Minibinder design against a bacterial DUF5666 domain-containing protein

Target, a bacterial DUF5666 domain-containing protein (possibly a single domain of it): MPNIAVEGDVIAIPGTTPYPPAVSGAWLSGPVTYANYSKVSINGVGVIYEARCTFTFTGVGPTPPGNPVSGTEDLTLSAGDTAVNGAQSSVLLDGDMETGTYGNQLQVVAPANPAATG

Starting binder: QSLSSALARELARQIRQLARIIAALPETYGVSPEAAMELFMEQAAIIIKRFLQAELEREERERRRREGEEEEEEEDD

Predicted starting complex, target first:
């Protein structure tokens, strides 16, 4: 069974496809924000069912050459994409992932809990 | 409105990345320094706003969690 995700376990990975009509530029991944259940936590950290991130593109288009281009892509990664056994409802698990139109990604990376040693 | 140390460090990192993206524009595509500065200011404002919004959403989650606990303590009669 994959590890259960808590706040902080989602990484945002910028994509590589330029925002149209740009020919050059890059995405930046802003902060990841979370939704959690009010009474469910692991070691004092909230268990999450949703993560969101707004990616920002900065670049240039070809017409005229060097014309500034900017854009955004909002991604939402929700636990409802897979069946999950939980105490009360579905939660995000290690390996859950959402990919956007421009290759931006949100991915759960939930390492084993420290309690594995105790 | 202050940011946690972790968010402040991440914000600084993203502003640095933005500056690197913008610095390449004049040489590669002939973008004027003025246009590059305007683009930087616009994009930096967006990034800063997002980090402030993330902190406000964190505060809102804490408030809603407290309210949710109060609602459950008010058991239905």
């Amino acid at each position: 069974m994959p590890n259960i995700a808590v706040e902080g376990d989602v990484i945002a990975i910028p994509g590589t496809t330029p925002y149209p009509p740009a020919v050059s530029g890059a995405w930046l991944s802003g902060p990841v924000t979370y939704a959690n259940y009010s009474k469910v936590s692991i070691n004092g950290v909230g268990v999450i069912y949703e993560a969101r991130c707004t990616f920002t593109f900065t670049g240039v288009g070809p017409t005229p050459p060097g014309n500034p281009v900017s854009g955004t892509e909002d991604l939402t990664l929700s636990a409802g994409d897979t069946a999950v056994n939980g105490a009360q409802s579905s939660v995000l698990l290690d390996g859950d992932m959402e990919t956007g139109t421009y290759g931006n990604q949100l991915q759960v990376v939930a390492p084993a809990n420290p309690a594995a040693t105790g | 409105q202050s940011l946690s140390s972790a968010l402040a460090r991440e914000l600084a990192r993203q502003i640095r990345q933005l500056a690197r993206i913008i610095a390449a524009l004049p040489e590669t595509y002939g973008v004027s320094p003025e246009a590059a500065m305007e683009l930087f200011m616009e994009q930096a404002a967006i990034i800063i706003k997002r980090f402030l919004q993330a902190e406000l959403e964190r505060e809102e989650r804490e408030r809603r969690r407290r309210e949710g606990e109060e609602e459950e303590e008010e058991e239905d009669d």

All structures and binding outcomes here were predicted by computation, and none came from an assay.

The first mutant carried Q14I and E38G, and its complex with the target was predicted to be tighter than that of the starting binder. In helix 1, Q14 had hydrogen-bonded to the backbone of target G30, whereas I14 lay against target L28, a plausible nonpolar partner. Position 38 in helix 2 made no lasting contact with either residue in place, and binder R50 lost its hydrogen bond to target T56. Neither change could be credited alone, and the pair became the current lead.

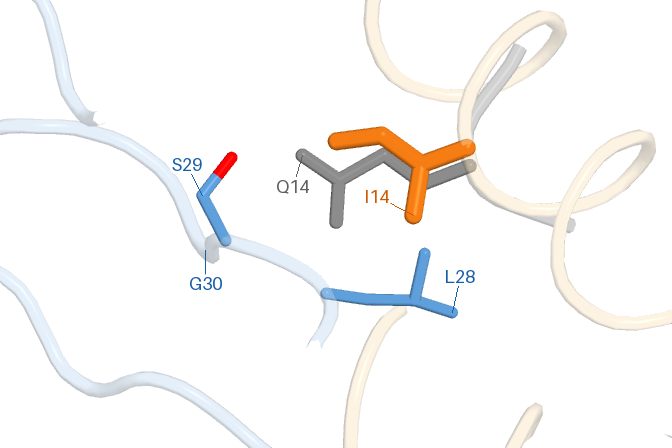
Q14I near target L28, S29 and G30, with the old side chain in gray, the new one in orange and target residues in blue. Each close-up shows one of several predicted models, with close polar atoms joined by dashes; a bond that most other predictions lack is treated as absent in the text.

After E10Q and L39F, the predicted affinity was much higher. E10 had only grazed target G30, and the uncharged Q10 grazed target S29 and P31 as well. In helix 2, F39 kept the leucine's packing against target T58 and P68 and also reached S70. Either the lost charge or the larger side chain may have helped, though these modest differences did not explain so large a gain. Both changes were kept.

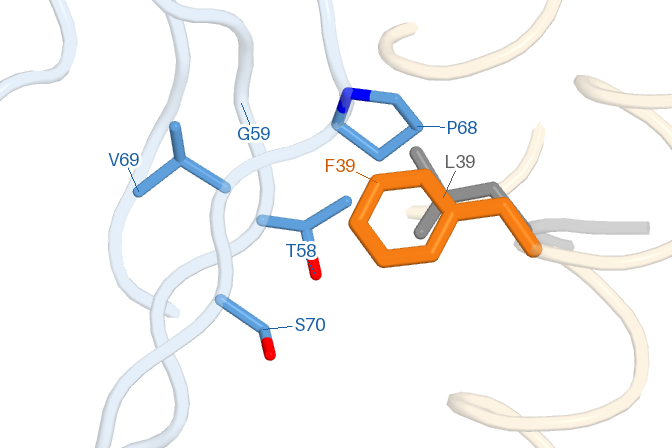
L39F beside target T58, P68 and S70.

I14N with V31M raised modelled binding. N14 gave up packing against target L28 and hydrogen-bonded to the backbone of target S29. In the binder's loop, V31 had touched target G66, while the longer M31 rested on target P68. Binder I22 also came against target T58. The short amide may have suited the nearby backbone, but its effect could not be separated from the methionine's. Both joined the current lead.

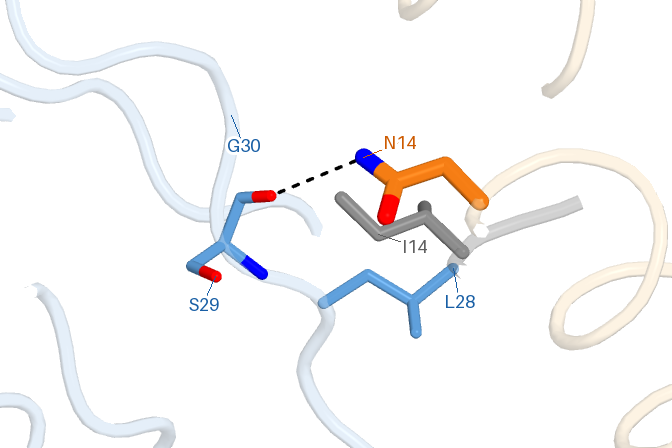
I14N beside target L28, S29 and G30.

The complex bearing R50I alone was predicted to be tighter than with the current lead. Both side chains packed against target T54 from helix 2, so the new contacts lay elsewhere: binder L7 and Q10 settled onto target P31, and binder Q43 gained a hydrogen bond to target S70. A compact nonpolar residue probably let the helices seat better on the target's strands than a long, charged one had. The change was carried forward.

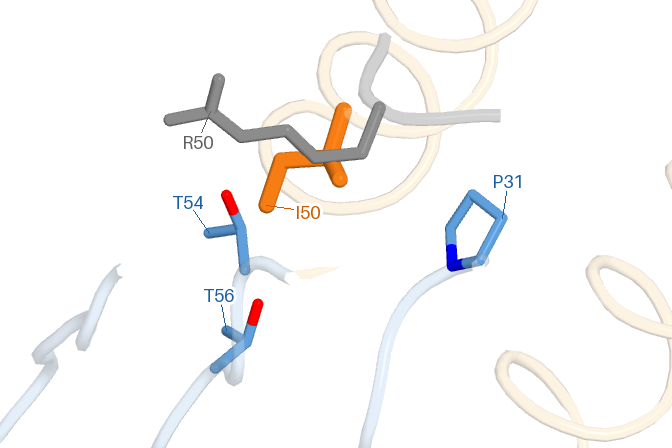
R50I among target P31, T54 and T56.

After S5P, the computed affinity was about the same. Neither serine nor proline engaged the target from this spot near the start of helix 1, where proline is usually less disruptive than in mid-helix. The current lead stood.

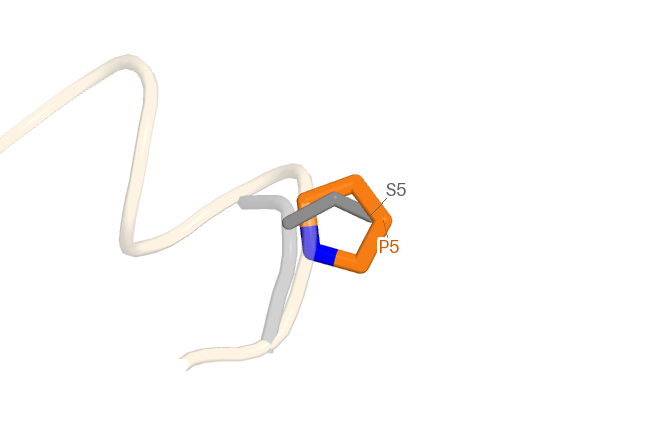
S5P, with no target residue near enough to be drawn.

L7N and R58K together kept predicted binding roughly steady. L7 had packed against target P31, which N7 only brushed, and position 58 had no lasting contact before or after. Binder Q10 traded its packing on P31 for a hydrogen bond to the backbone of target S29, perhaps offsetting the loss. Neither change was kept.

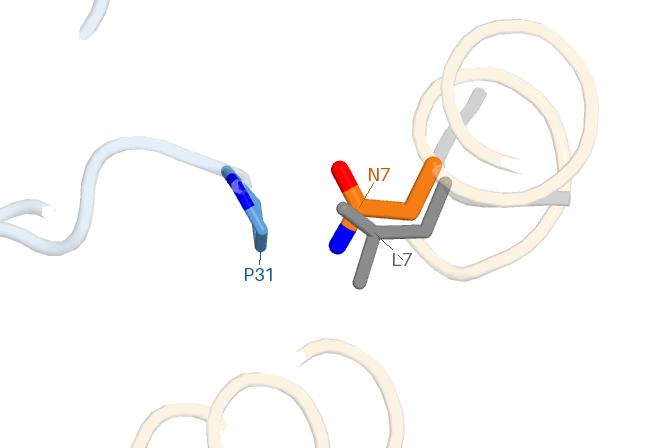
L7N next to target P31.

With L7N alone, the complex was expected to be about as tight as with the current lead. Binder residues 7 and 10 again eased off target P31, and Q10 bonded to the backbone of target S29. Binder R65 also met target S38, while binder R61 came near the like charge of target R52. The leucine thus appeared dispensable, but the change was not adopted.

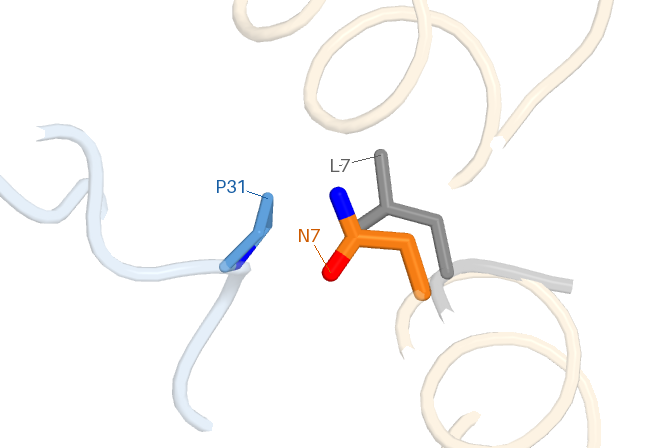
The single change L7N beside target P31.

After Q10M and L18Q, the predicted affinity was lower. M10 packed against target G30 and P31 but lacked the glutamine's hydrogen bond to the G30 backbone. Q18 replaced the leucine's packing on target T58 with a hydrogen bond. Losing the backbone bond could have been costly, as could shielding a polar amide from water at position 18. The mutant was dropped.

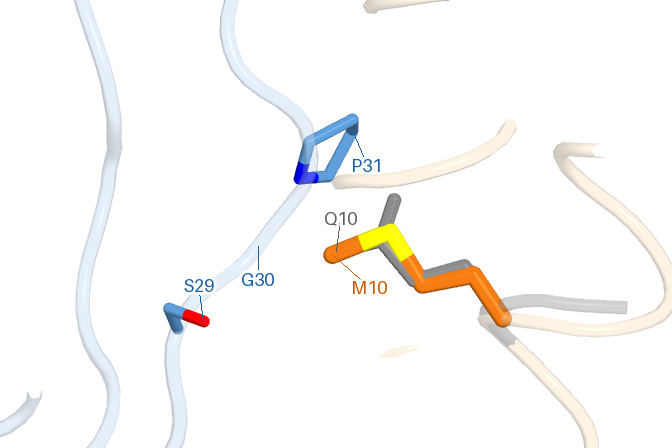
Q10M beside target S29, G30 and P31.

A23R with F39L left modelled binding about level. Position 23 stayed off the target, and L39 covered target T58 and P68 as F39 did in the current lead. Binder Q43 gained packing on T58 but lost its bond to target S70. Also gone were the bond from binder Q10 to target G30 and the packing of binder I47 on target T56. These losses did not explain the flat result, which suggested that position 39 did not need a ring. The current lead was retained.

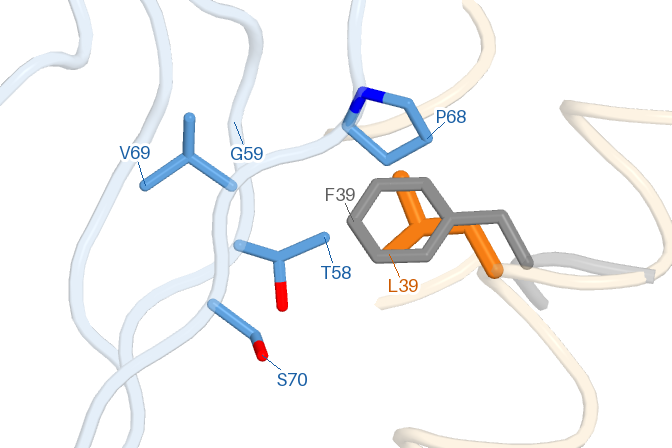
F39L beside target T58, P68 and S70.

The complex bearing Q43H and A54L was predicted to be far looser than with the current lead. Q43 had hydrogen-bonded to the backbone of target F57 and to target T58 and S70, whereas H43 merely leaned on T58 and S70. L54 kept the alanine's contact with target P31 and extended to T33. Farther off, binder L25 and Y29 left target V60, and binder M31 left target P68. L25 moved to target S24, while binder E27 bonded to S24 and touched V60. The lost polar network, the extra bulk at 54, or both may have shifted the binder. Both changes were discarded.

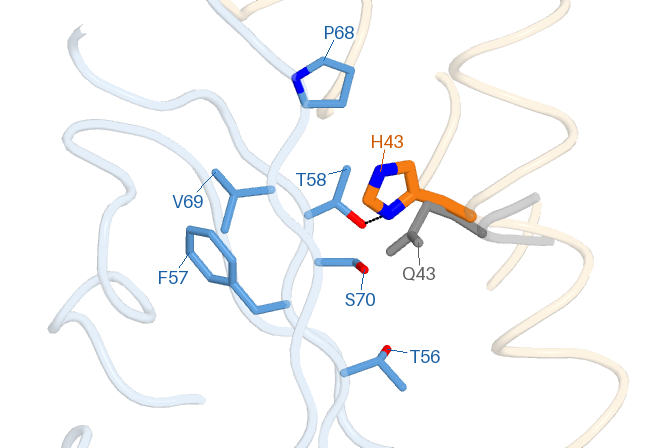
Q43H among target F57, T58 and S70.

After I46V and R65A, the expected affinity was essentially unchanged. I46 had only skimmed target T56 and S70, and V46 still skimmed T56. A65 lost the arginine's hydrogen bond to target N36, and binder Q43 lost its bond to target S70, so neither bond seemed essential. The mutant was set aside.

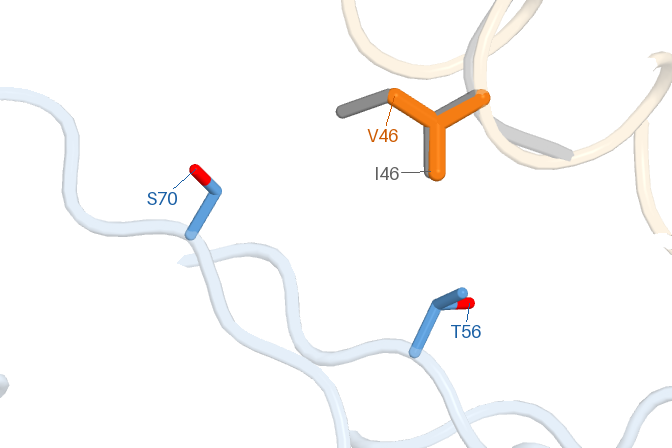
I46V near target T56 and S70.

Q10M paired with F39G lowered predicted binding. M10 stayed against target P31 without the bond to the G30 backbone. G39, having no side chain, gave up the packing on target T58 and P68, and binder Q43 went from bonding with target S70 to resting against it. Glycine may have left a gap or loosened helix 2, but both mutants containing Q10M had fared worse, so the blame remained uncertain. Neither change was kept.

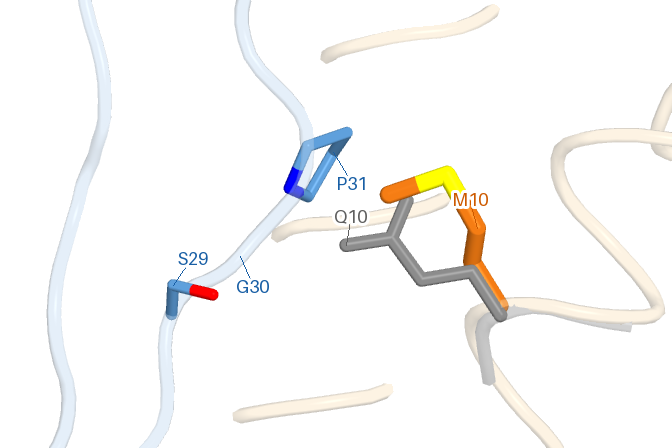
Q10M with target S29, G30 and P31.

With M31R and I50V, the modelled complex was little different in tightness from the current lead. R31 lost the methionine's contact with target P68, while V50 still packed against target T54. Binder Q43, R61 and R65 gained packing on target T58, A35 and S38, respectively. The result fitted a preference for a compact nonpolar residue at 50 and hinted that the loop contact was replaceable. The current lead stayed.

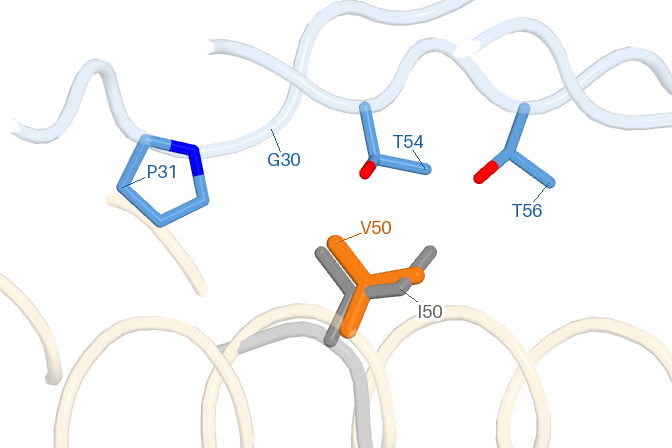
I50V among target P31, T54 and T56.

After I47L and R61M, the computed affinity was much the same. L47 lay against target T56 as the similarly sized isoleucine had. M61 lost both the arginine's packing on target Y34 and its hydrogen bond to that backbone, apparently at little cost. The changes were not carried forward.

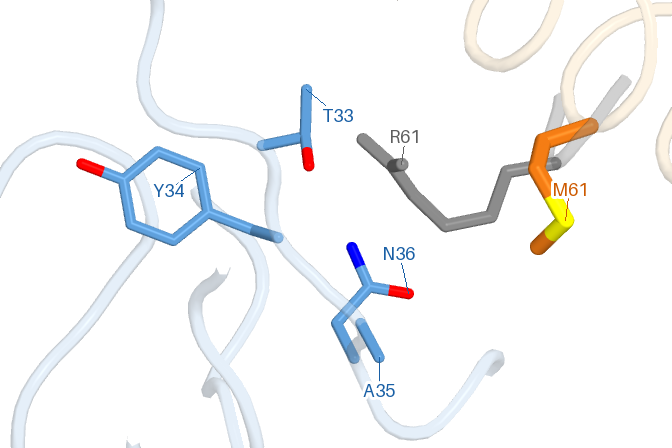
R61M near target Y34, A35 and N36.

I21L with F39L held predicted binding about steady. I21 had spanned target A26, L28 and T58, but L21 reached only A26, while L39 preserved the packing on target T58 and P68. Binder I22 left T58, and binder Q43 packed against it while losing its bond to target S70. This patch seemed to tolerate some reshaping among nonpolar side chains. The current lead was unchanged.

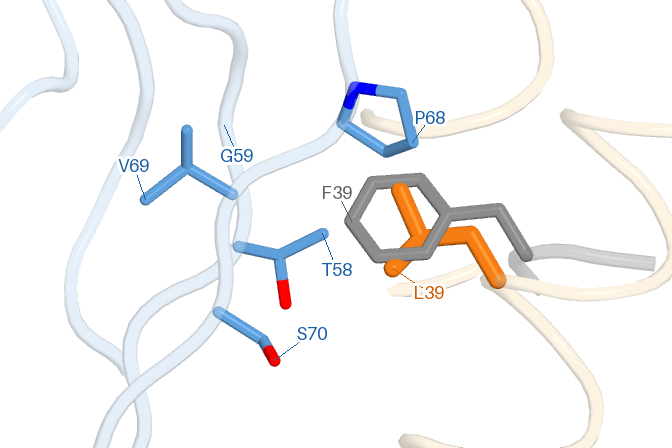
F39L with target T58, P68 and S70.

The complex bearing R61A and R65Q was predicted to be about as tight as with the current lead. A61 no longer reached target Y34. Q65 exchanged the arginine's bond to target N36 for packing on target S38 and a bond to its backbone. These peripheral contacts probably contributed little, as is common where water competes for polar groups. The mutant was not adopted.

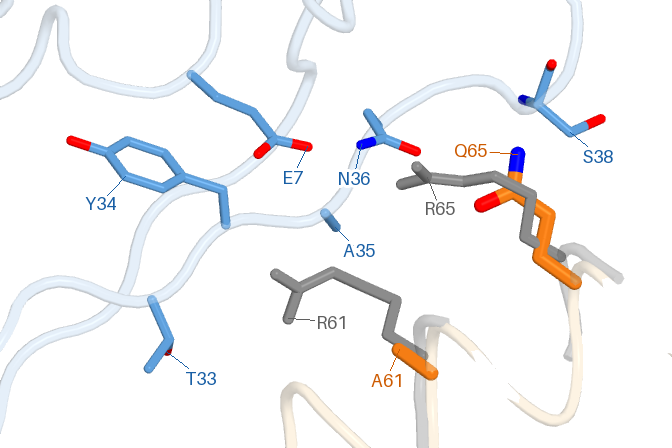
R65Q and R61A near target Y34, N36 and S38.

After L7F, the modelled affinity hardly moved. F7 packed against target P31 just as leucine had, and the larger ring found no further partner. Leucine was retained.

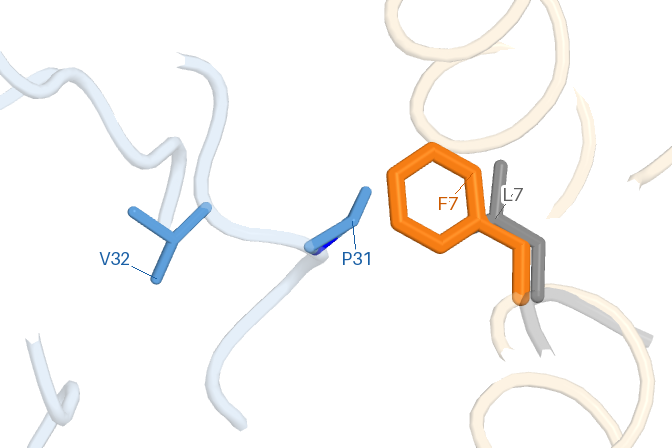
L7F beside target P31 and V32.

R61Q with E72P kept expected binding about where it was. Q61 touched target A35 in place of the arginine's contacts with target Y34. E72 had only brushed target K39, and P72 made no lasting contact, again suggesting that the far end of helix 2 mattered little. Neither change was kept.

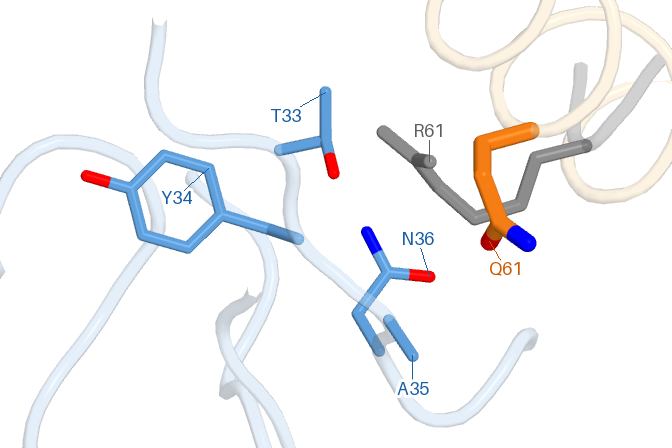
R61Q near target Y34, A35 and N36.

The best design overall was the fourth mutant, which differed from the start by E10Q, Q14N, V31M, E38G, L39F and R50I. It was predicted to bind far better than the starting binder, and its interface was modelled with confidence.

Final binder: QSLSSALARQLARNIRQLARIIAALPETYGMSPEAAMGFFMEQAAIIIKIFLQAELEREERERRRREGEEEEEEEDD

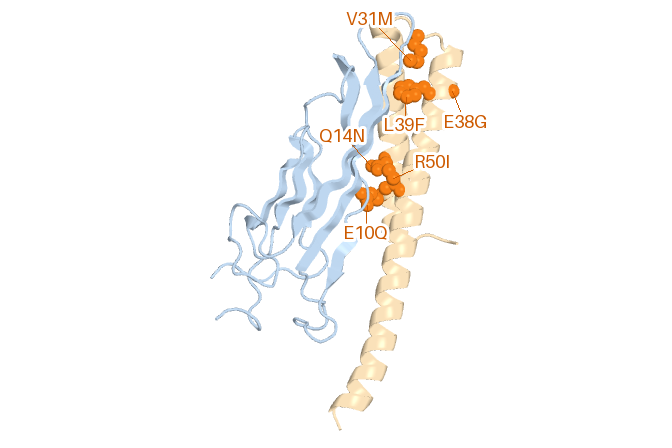
The final complex, with the target in pale blue, the binder in pale orange and side chains that differ from the start as orange spheres.

The predictions favored a binder that laid nonpolar side chains across the target's strands and offered neutral amides to its backbone. Binder L18, I21, I22 and F39 gathered around target T58, with F39 also on target P68, where leucine appeared to serve too. Binder L25 and Y29 covered target V60, and binder F51 and A54 met target P31. The clearest single preference was isoleucine over arginine at binder position 50, facing target T54, with valine apparently tolerated. Among the amides, binder Q10 and N14 bonded to the backbone of target G30 and S29, respectively, and binder Q43 to target F57, T58 and S70.

The predictions disfavored histidine at 43 combined with leucine at 54 most strongly. They also disfavored methionine at 10 combined with either glutamine at 18 or glycine at 39, although none of these changes was tested alone. The safer course on this evidence was to keep glutamine at 10 and 43, substantial nonpolar side chains at 18 and 39, and a small residue at 54. Binder positions 5 and 7 and the far end of helix 2 accepted the changes tried with little predicted effect.